Redesigning a nanobody against the UPF0235 protein GEU75_07480

The target is the UPF0235 protein GEU75_07480, from the Terrabacteria group.

Target sequence: MEELVSLSVRVTPRSSRDEVVGWRDDLLLVRLRAAPVEGQANEALRRLVAKKLGVAVSDVGIAGGATSRTKRLRIRGLETEAVRARLGR

Starting nanobody, numbered sequentially along the chain: DVQLVESGGGLVQPGGSLRLSCAYSGSVSFPNVVDWYRQAPGKERELVAGIWRLEGEDADSTNYADSVKGRFTISRDSAKNTVYLQMNSLKPEDTAVYYCNAGALRSGIAPLYWGQGTQVTVSS

Predicted starting complex, target first:
Amino acid sequence: MEELVSLSVRVTPRSSRDEVVGWRDDLLLVRLRAAPVEGQANEALRRLVAKKLGVAVSDVGIAGGATSRTKRLRIRGLETEAVRARLGR
Amino acid sequence: DVQLVESGGGLVQPGGSLRLSCAYSGSVSFPNVVDWYRQAPGKERELVAGIWRLEGEDADSTNYADSVKGRFTISRDSAKNTVYLQMNSLKPEDTAVYYCNAGALRSGIAPLYWGQGTQVTVSS
């Protein structure tokens, strides 16, 4: 079975740039330029997180909250401690 | 360490029902995140349903694959450290090994662990 890592994210859409802002409690705070149309925001989020983690976009899935600003992601191809380190946790 | 035990699979006729259980045990916290996946022979594993609760929240959030919405219900019994997948109106297309994938979020990040799976067969 493939090892997966869960990551919780809070998205602010319609921002001036795509960026990882930091952490608040157990949520990674992310700004996206994309409009709050679920498909656009979800794809922008996957690309940003994949870039930040150094994995392929296909390694970042939306596991929950596809229509919510609070989203749960699934990451493959990295162990938990690498995900923590690359996200400043 | 964490152990996940799926149960409740079996052979059922089309239109029938089954309830799968995912029992979580080990020395760590109650799992905040539990997903059910299924894999039919020769196909890729697919997400069926998930239930999760962020730290500090009072209620669970749920999600379902379009192919099972209205027929499957995921639920949690915190007293038993068990998550259920109630499967109604079963179809031959639901035939698969069903896997539980679960973990406890710590600061928004959690490794997820797999169970061994339980077979569901829907056939005349």

All structures and effects described here are computer predictions rather than measurements, and real binding may differ.

The first round makes two replacements in the binder, L54I in CDR2 and S107R in CDR3, and I'd call the pair a big winner for predicted binding. Position 54 only grazes the target before and after. S107 hydrogen bonds to the target's R89 and rests against it; R107 also rests there and bonds through its backbone, despite the two positive charges. Its neighbors R106 and G108 gain backbone hydrogen bonds to the target's R84 and D26. A better-seated CDR3 may explain the gain, though neither replacement can take sole credit. Both enter the parent sequence, the best design so far and the base for the next round.

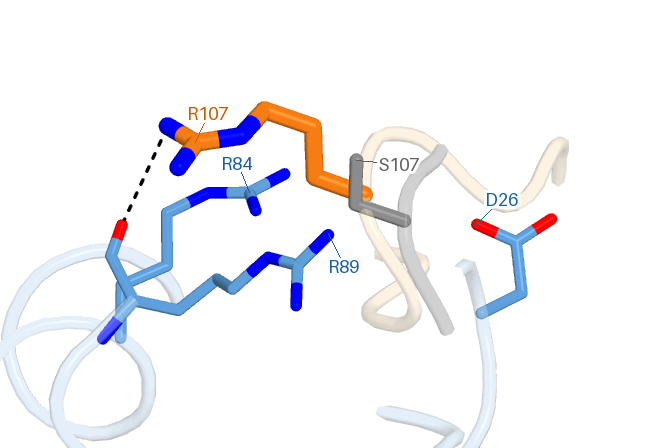
S107R near the target's D26, R84 and R89, with the old side chain in gray, the new one in orange and target residues in blue. Dashes in these pictures mark polar contacts in a single prediction; the text counts only contacts that most of the models share.

With N101Q and I109F, both in CDR3, the binder is predicted to grip the target far worse, and it has no reliable bound position. N101 only brushes the target's L4, but I109 nestles against the target's W23, V83, R84 and R89. A rigid phenyl ring may not fit where the branched isoleucine does, although the glutamine could also contribute. The parent sequence stays.

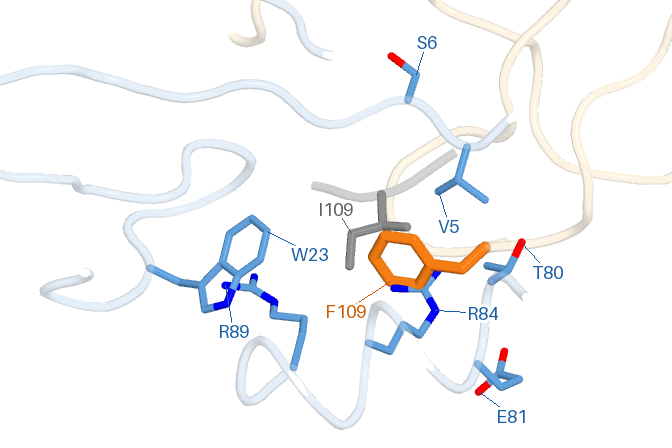
I109F with the target's W23, T80, R84 and R89.

If you make E55R in CDR2 and L105D in CDR3, predicted binding drops sharply. E55 lies against the target's D26, acid beside acid, so arginine looks sensible on paper. But L105 also skims that aspartate, and L105D could introduce a new repulsion as the old one is removed. No convincing complex emerges to test that idea, and both are dropped.

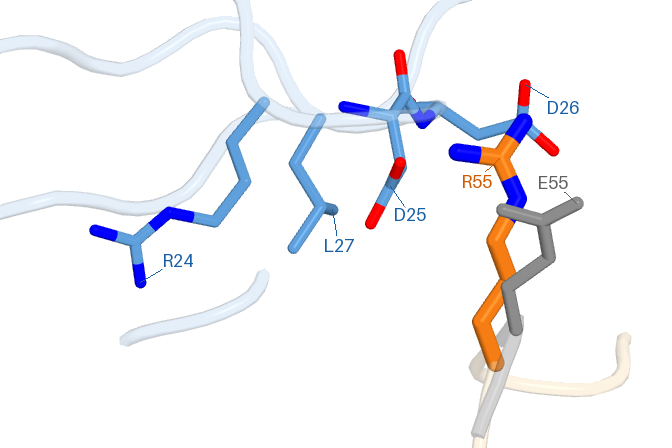
E55R beside the target's R24, D25, D26 and L27.

Computationally, the binder carrying I54T and I109F binds far less favorably than the parent sequence, and its placement is uncertain. I54 makes only glancing contact with the target's T70, so suspicion falls on I109F, which has now fared badly with two different partners. I keep the parent sequence.

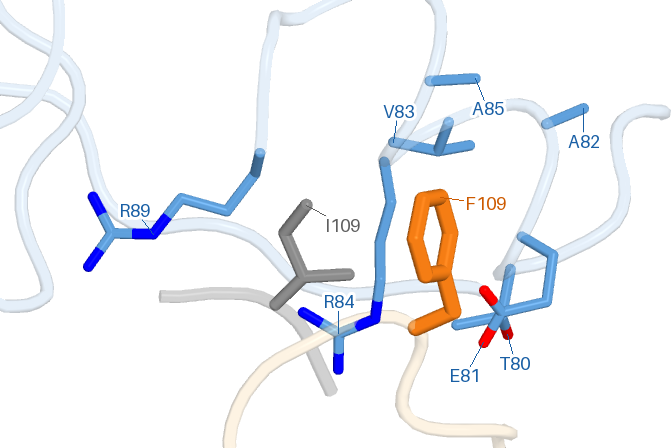
I109F near the target's T80, V83, R84 and R89.

Next come D35Q in CDR1 and R107S, which I'd call a heavy loser for predicted binding. In the parent sequence, D35 forms a salt bridge with the target's R72, which neutral glutamine cannot do, and R107S undoes a replacement from the first round. Either could matter, and the variant docks too uncertainly to show which. Neither is kept.

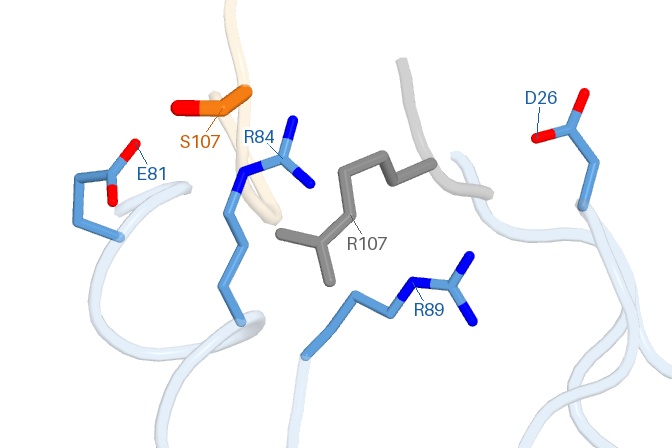
R107S with the target's D26, E81, R84 and R89.

With V34A in CDR1, the binder is predicted to grip the target better. Neither valine nor alanine makes lasting contact with the target here, while the binder's L105 now settles against the target's D26. This position usually faces a nanobody's core, so a smaller side chain may let the loops shift, but the contacts don't establish that. V34A joins the parent sequence.

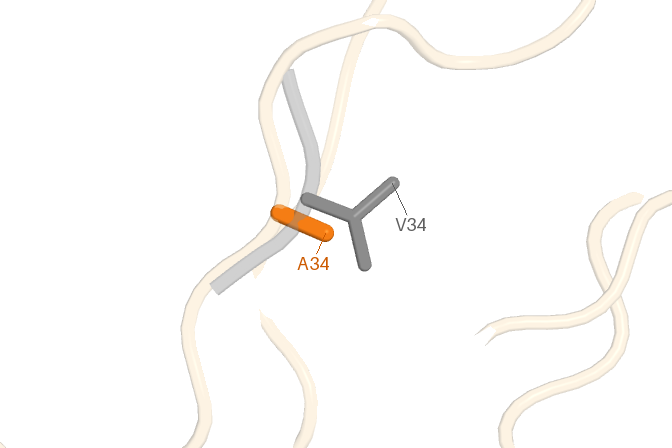
V34A, with no target residue close enough to be drawn.

If you make I109Y and A110F in CDR3, expected binding goes down steeply, with no dependable binding geometry. I109 sits against the target's W23, V83 and R84, while A110 pairs backbone to backbone with S6 on a target strand. Two adjacent aromatic rings plausibly crowd a stretch that has to lie close to the target. The parent sequence is unchanged.

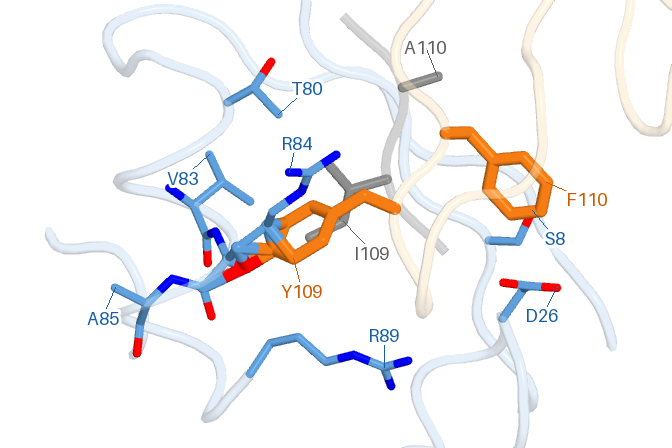
I109Y and A110F near the target's S8, T80, V83 and R84.

In the calculations, the binder carrying I54A and A110N compares very poorly with the parent sequence and finds no clear place on the target. I54 by now leans on the target's T70, and alanine would shorten that reach. Asparagine at 110 could in principle keep the backbone bond to the target's S6, but it adds polar bulk where there may be little room. Both are set aside.

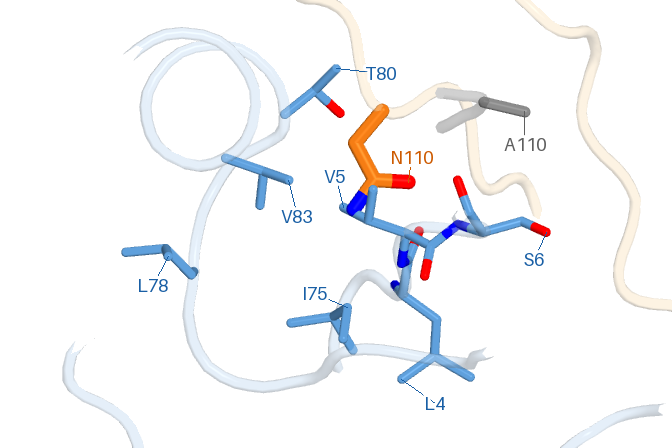
A110N with the target's L4, V5, S6 and T80.

The next round makes P111R in CDR3, and I'd call it a loser for predicted binding. P111 rests on the target's T80. Arginine keeps that contact and adds packing and a salt bridge with the target's E3, and the binder's N101 gains a hydrogen bond to the target's R74. These contacts don't explain the decline, though losing proline's stiffness could cost something in this loop. The parent sequence stands.

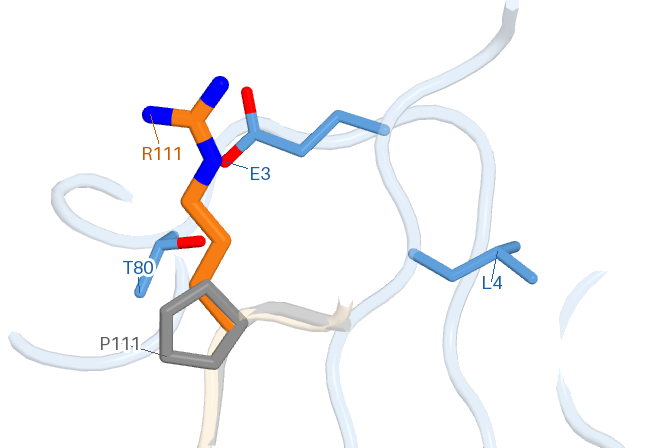
P111R beside the target's E3, L4 and T80.

With L105P alone, the binder's modelled grip is far worse, and no trustworthy complex forms. L105 lies against the target's D26. Proline removes that side chain's reach and restricts the backbone, which may not suit CDR3 as it stands in this parent sequence. It is not adopted.

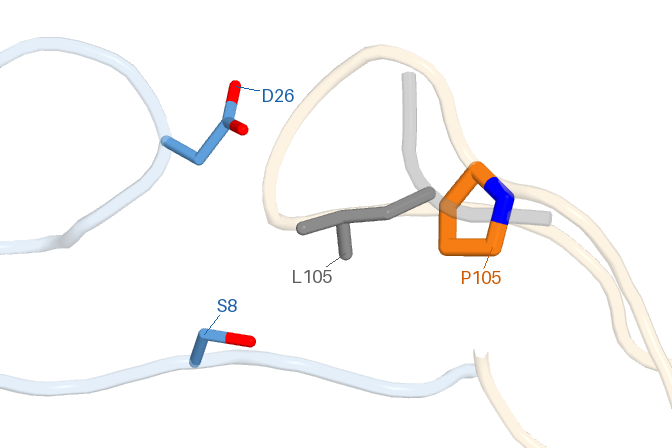
L105P near the target's S8 and D26.

If you make E55G, predicted binding stays about where it is. E55 hydrogen bonds to the backbone of the target's D26 but also brings its negative charge close to the target's D25 and D26. Glycine gives up both the bond and the repulsion, which may roughly cancel, while the binder's I54 shifts from the target's T70 to S8. The parent sequence keeps E55.

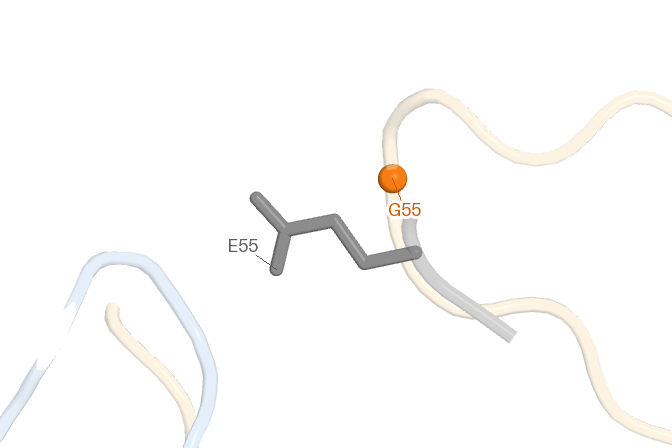
E55G, with no target residue near enough to appear.

As computed, the binder carrying R107K and L112V in CDR3 binds much less favorably than the parent sequence, and its docking is unreliable. Both replacements look conservative. Yet R107 packs and hydrogen bonds with the target's R89, which lysine may not reproduce. L112 pairs its backbone with the target's L4 and covers L4 and S6 with its side chain, a span valine may be too short for. Neither goes forward.

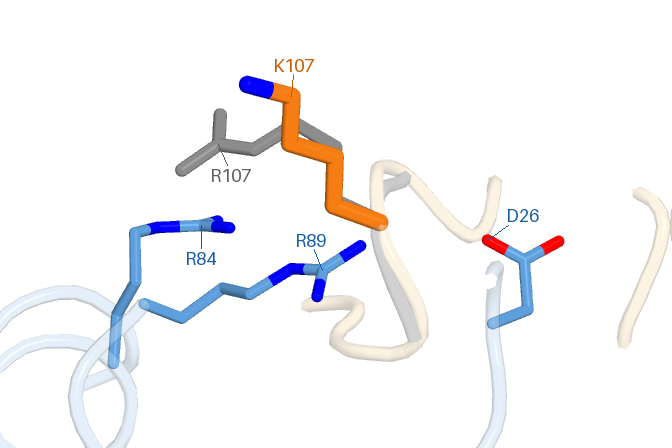
R107K with the target's D26, R84 and R89.

I109P and A110M follow, and I'd call them a major loser for predicted binding. Proline would give up isoleucine's reach toward the target's W23, V83 and R84, and it constrains the backbone just before A110's bond to the target's S6. Methionine adds bulk at 110 itself. With no credible complex these remain inferences, and the parent sequence holds.

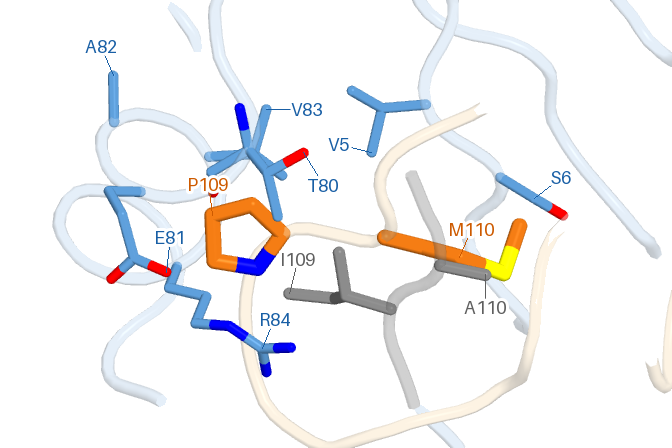
I109P and A110M near the target's V5, S6, T80 and V83.

With L105P and P111R together, the binder is predicted to grip the target better, even though each lost on its own in this same parent sequence. P105 gives up leucine's contact with the target's D26, and R111 again packs against the target's T80 and forms a salt bridge with E3. The contacts don't account for the reversal. One possibility is that CDR3 benefits from having one proline, and that moving it from 111 to 105 lets the salt bridge pay off. Both enter the parent sequence.

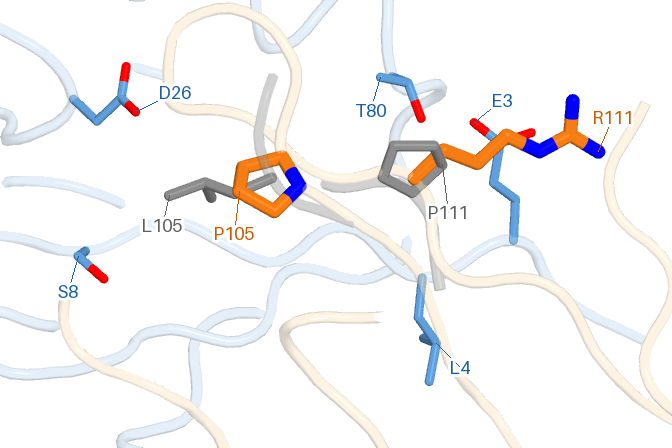
L105P and P111R with the target's E3, L4, S8, D26 and T80.

If you make R107E and I109Q, predicted binding falls a long way, leaving no well-defined complex. Glutamate might seem a natural partner for the target's R84 and R89, both close to R107. However, glutamine puts a polar amide where I109 packs against the target's W23 and V83, and that may outweigh any benefit from charge. Both are discarded.

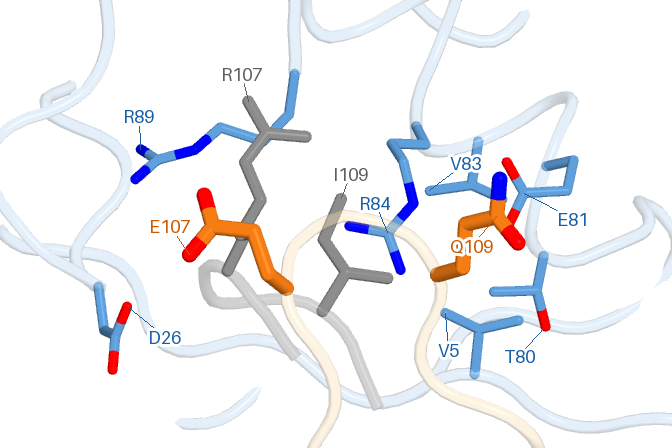
R107E and I109Q near the target's D26, V83, R84 and R89.

Computationally, the binder carrying R106S and G108L in CDR3 binds far less favorably than the parent sequence. R106 has a salt bridge with the target's E81 and a backbone hydrogen bond to R84, and serine keeps neither. L108 gains packing against the target's W23, D26 and R89, but glycine's backbone bond to D26 disappears, and R107 loses its packing and backbone bond with R89. The leucine may be pushing its neighbor aside. I stay with the parent sequence.

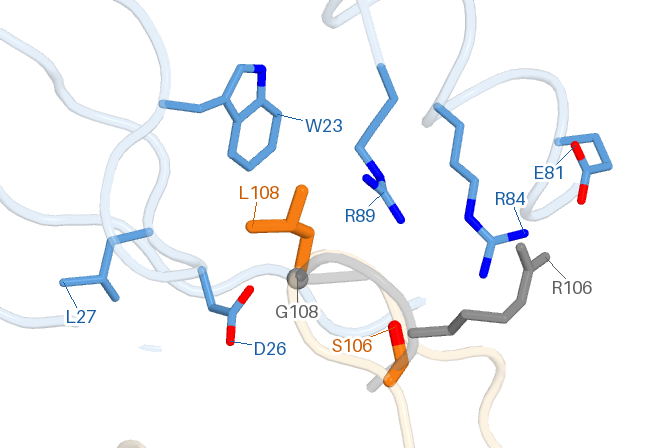
R106S and G108L with the target's W23, D26, E81, R84 and R89.

Then comes P31L in CDR1, which I'd call neutral for predicted binding. Neither residue has any sustained contact with the target, so the extra hydrophobic surface presumably has nothing to work with. P31 stays.

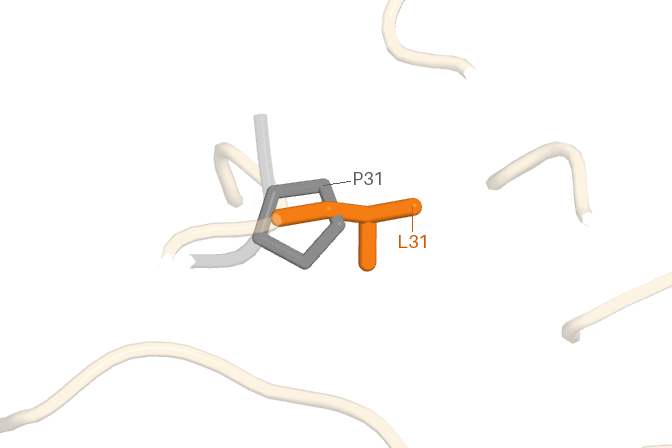
P31L, with no target residue within drawing range.

With V33E in CDR1 and R107E, the binder's predicted grip is worse. V33 rests against the target's R72, whereas E33 forms salt bridges with R72 and R74 and hydrogen bonds to S6. E107 turns the charge clash with the target's R89 into a salt bridge. Meanwhile, the binder's D35 switches from the target's R72 to R74, and G108 loses its bond to the target's D26. The new charge pairs may not repay those shifts and the cost of stripping water from two acids. Neither replacement is kept.

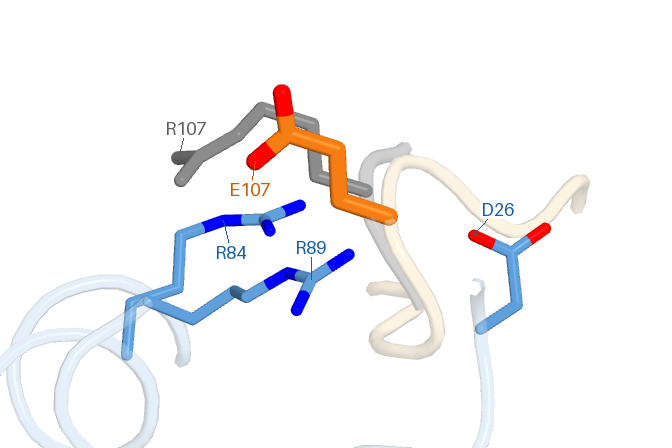
R107E beside the target's D26, R84 and R89.

The best design overall carries V34A, L54I, L105P, S107R and P111R. It is predicted to bind far better than the starting nanobody, and its modelled interface is confident.

Final sequence: DVQLVESGGGLVQPGGSLRLSCAYSGSVSFPNVADWYRQAPGKERELVAGIWRIEGEDADSTNYADSVKGRFTISRDSAKNTVYLQMNSLKPEDTAVYYCNAGAPRRGIARLYWGQGTQVTVSS

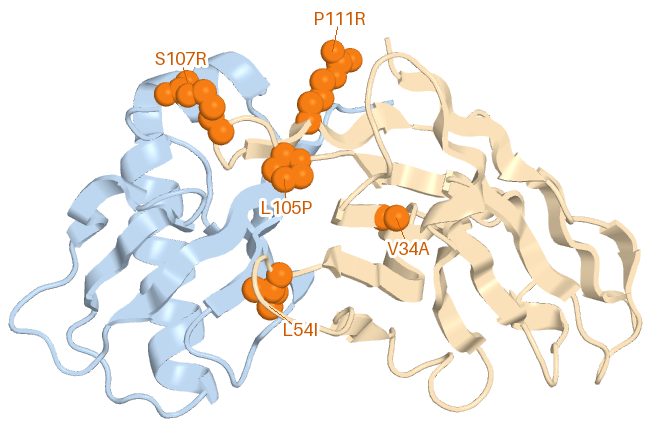
The whole final complex, with the target in pale blue, the binder in pale orange and side chains that differ from the start as orange spheres.

The predictions favor a binder whose CDR3 lies along the target's L4 to S6 strand, with backbone hydrogen bonds from a small A110 and from L112, whose side chain also covers that strand. They favor a branched hydrophobic residue at 109, against the target's W23, V83, R84 and R89. Before it come R106, pairing with the target's E81, R107, against the target's R89, and a glycine at 108 bonding to the target's D26. Arginine at 111 reaches the target's E3, but it helps only alongside proline at 105.

Outside that loop, the favored design keeps the acid D35 and the nonpolar V33 and W52 around the target's R72. Y37 hydrogen bonds to the target's R74, I54 rests on the target's T70, and R45, Y99 and W114 meet the target's N-terminus. Alanine is preferred at 34, while 31 and 55 each tolerate the one replacement tried there alone.

The predictions argue against aromatic, polar or proline residues at 109 and larger side chains at 108 and 110, although all of these were tried with a second replacement. They also discourage choosing residues by charge alone, since added salt bridges can accompany weaker predicted binding, and the favored design keeps R107 right beside two target arginines.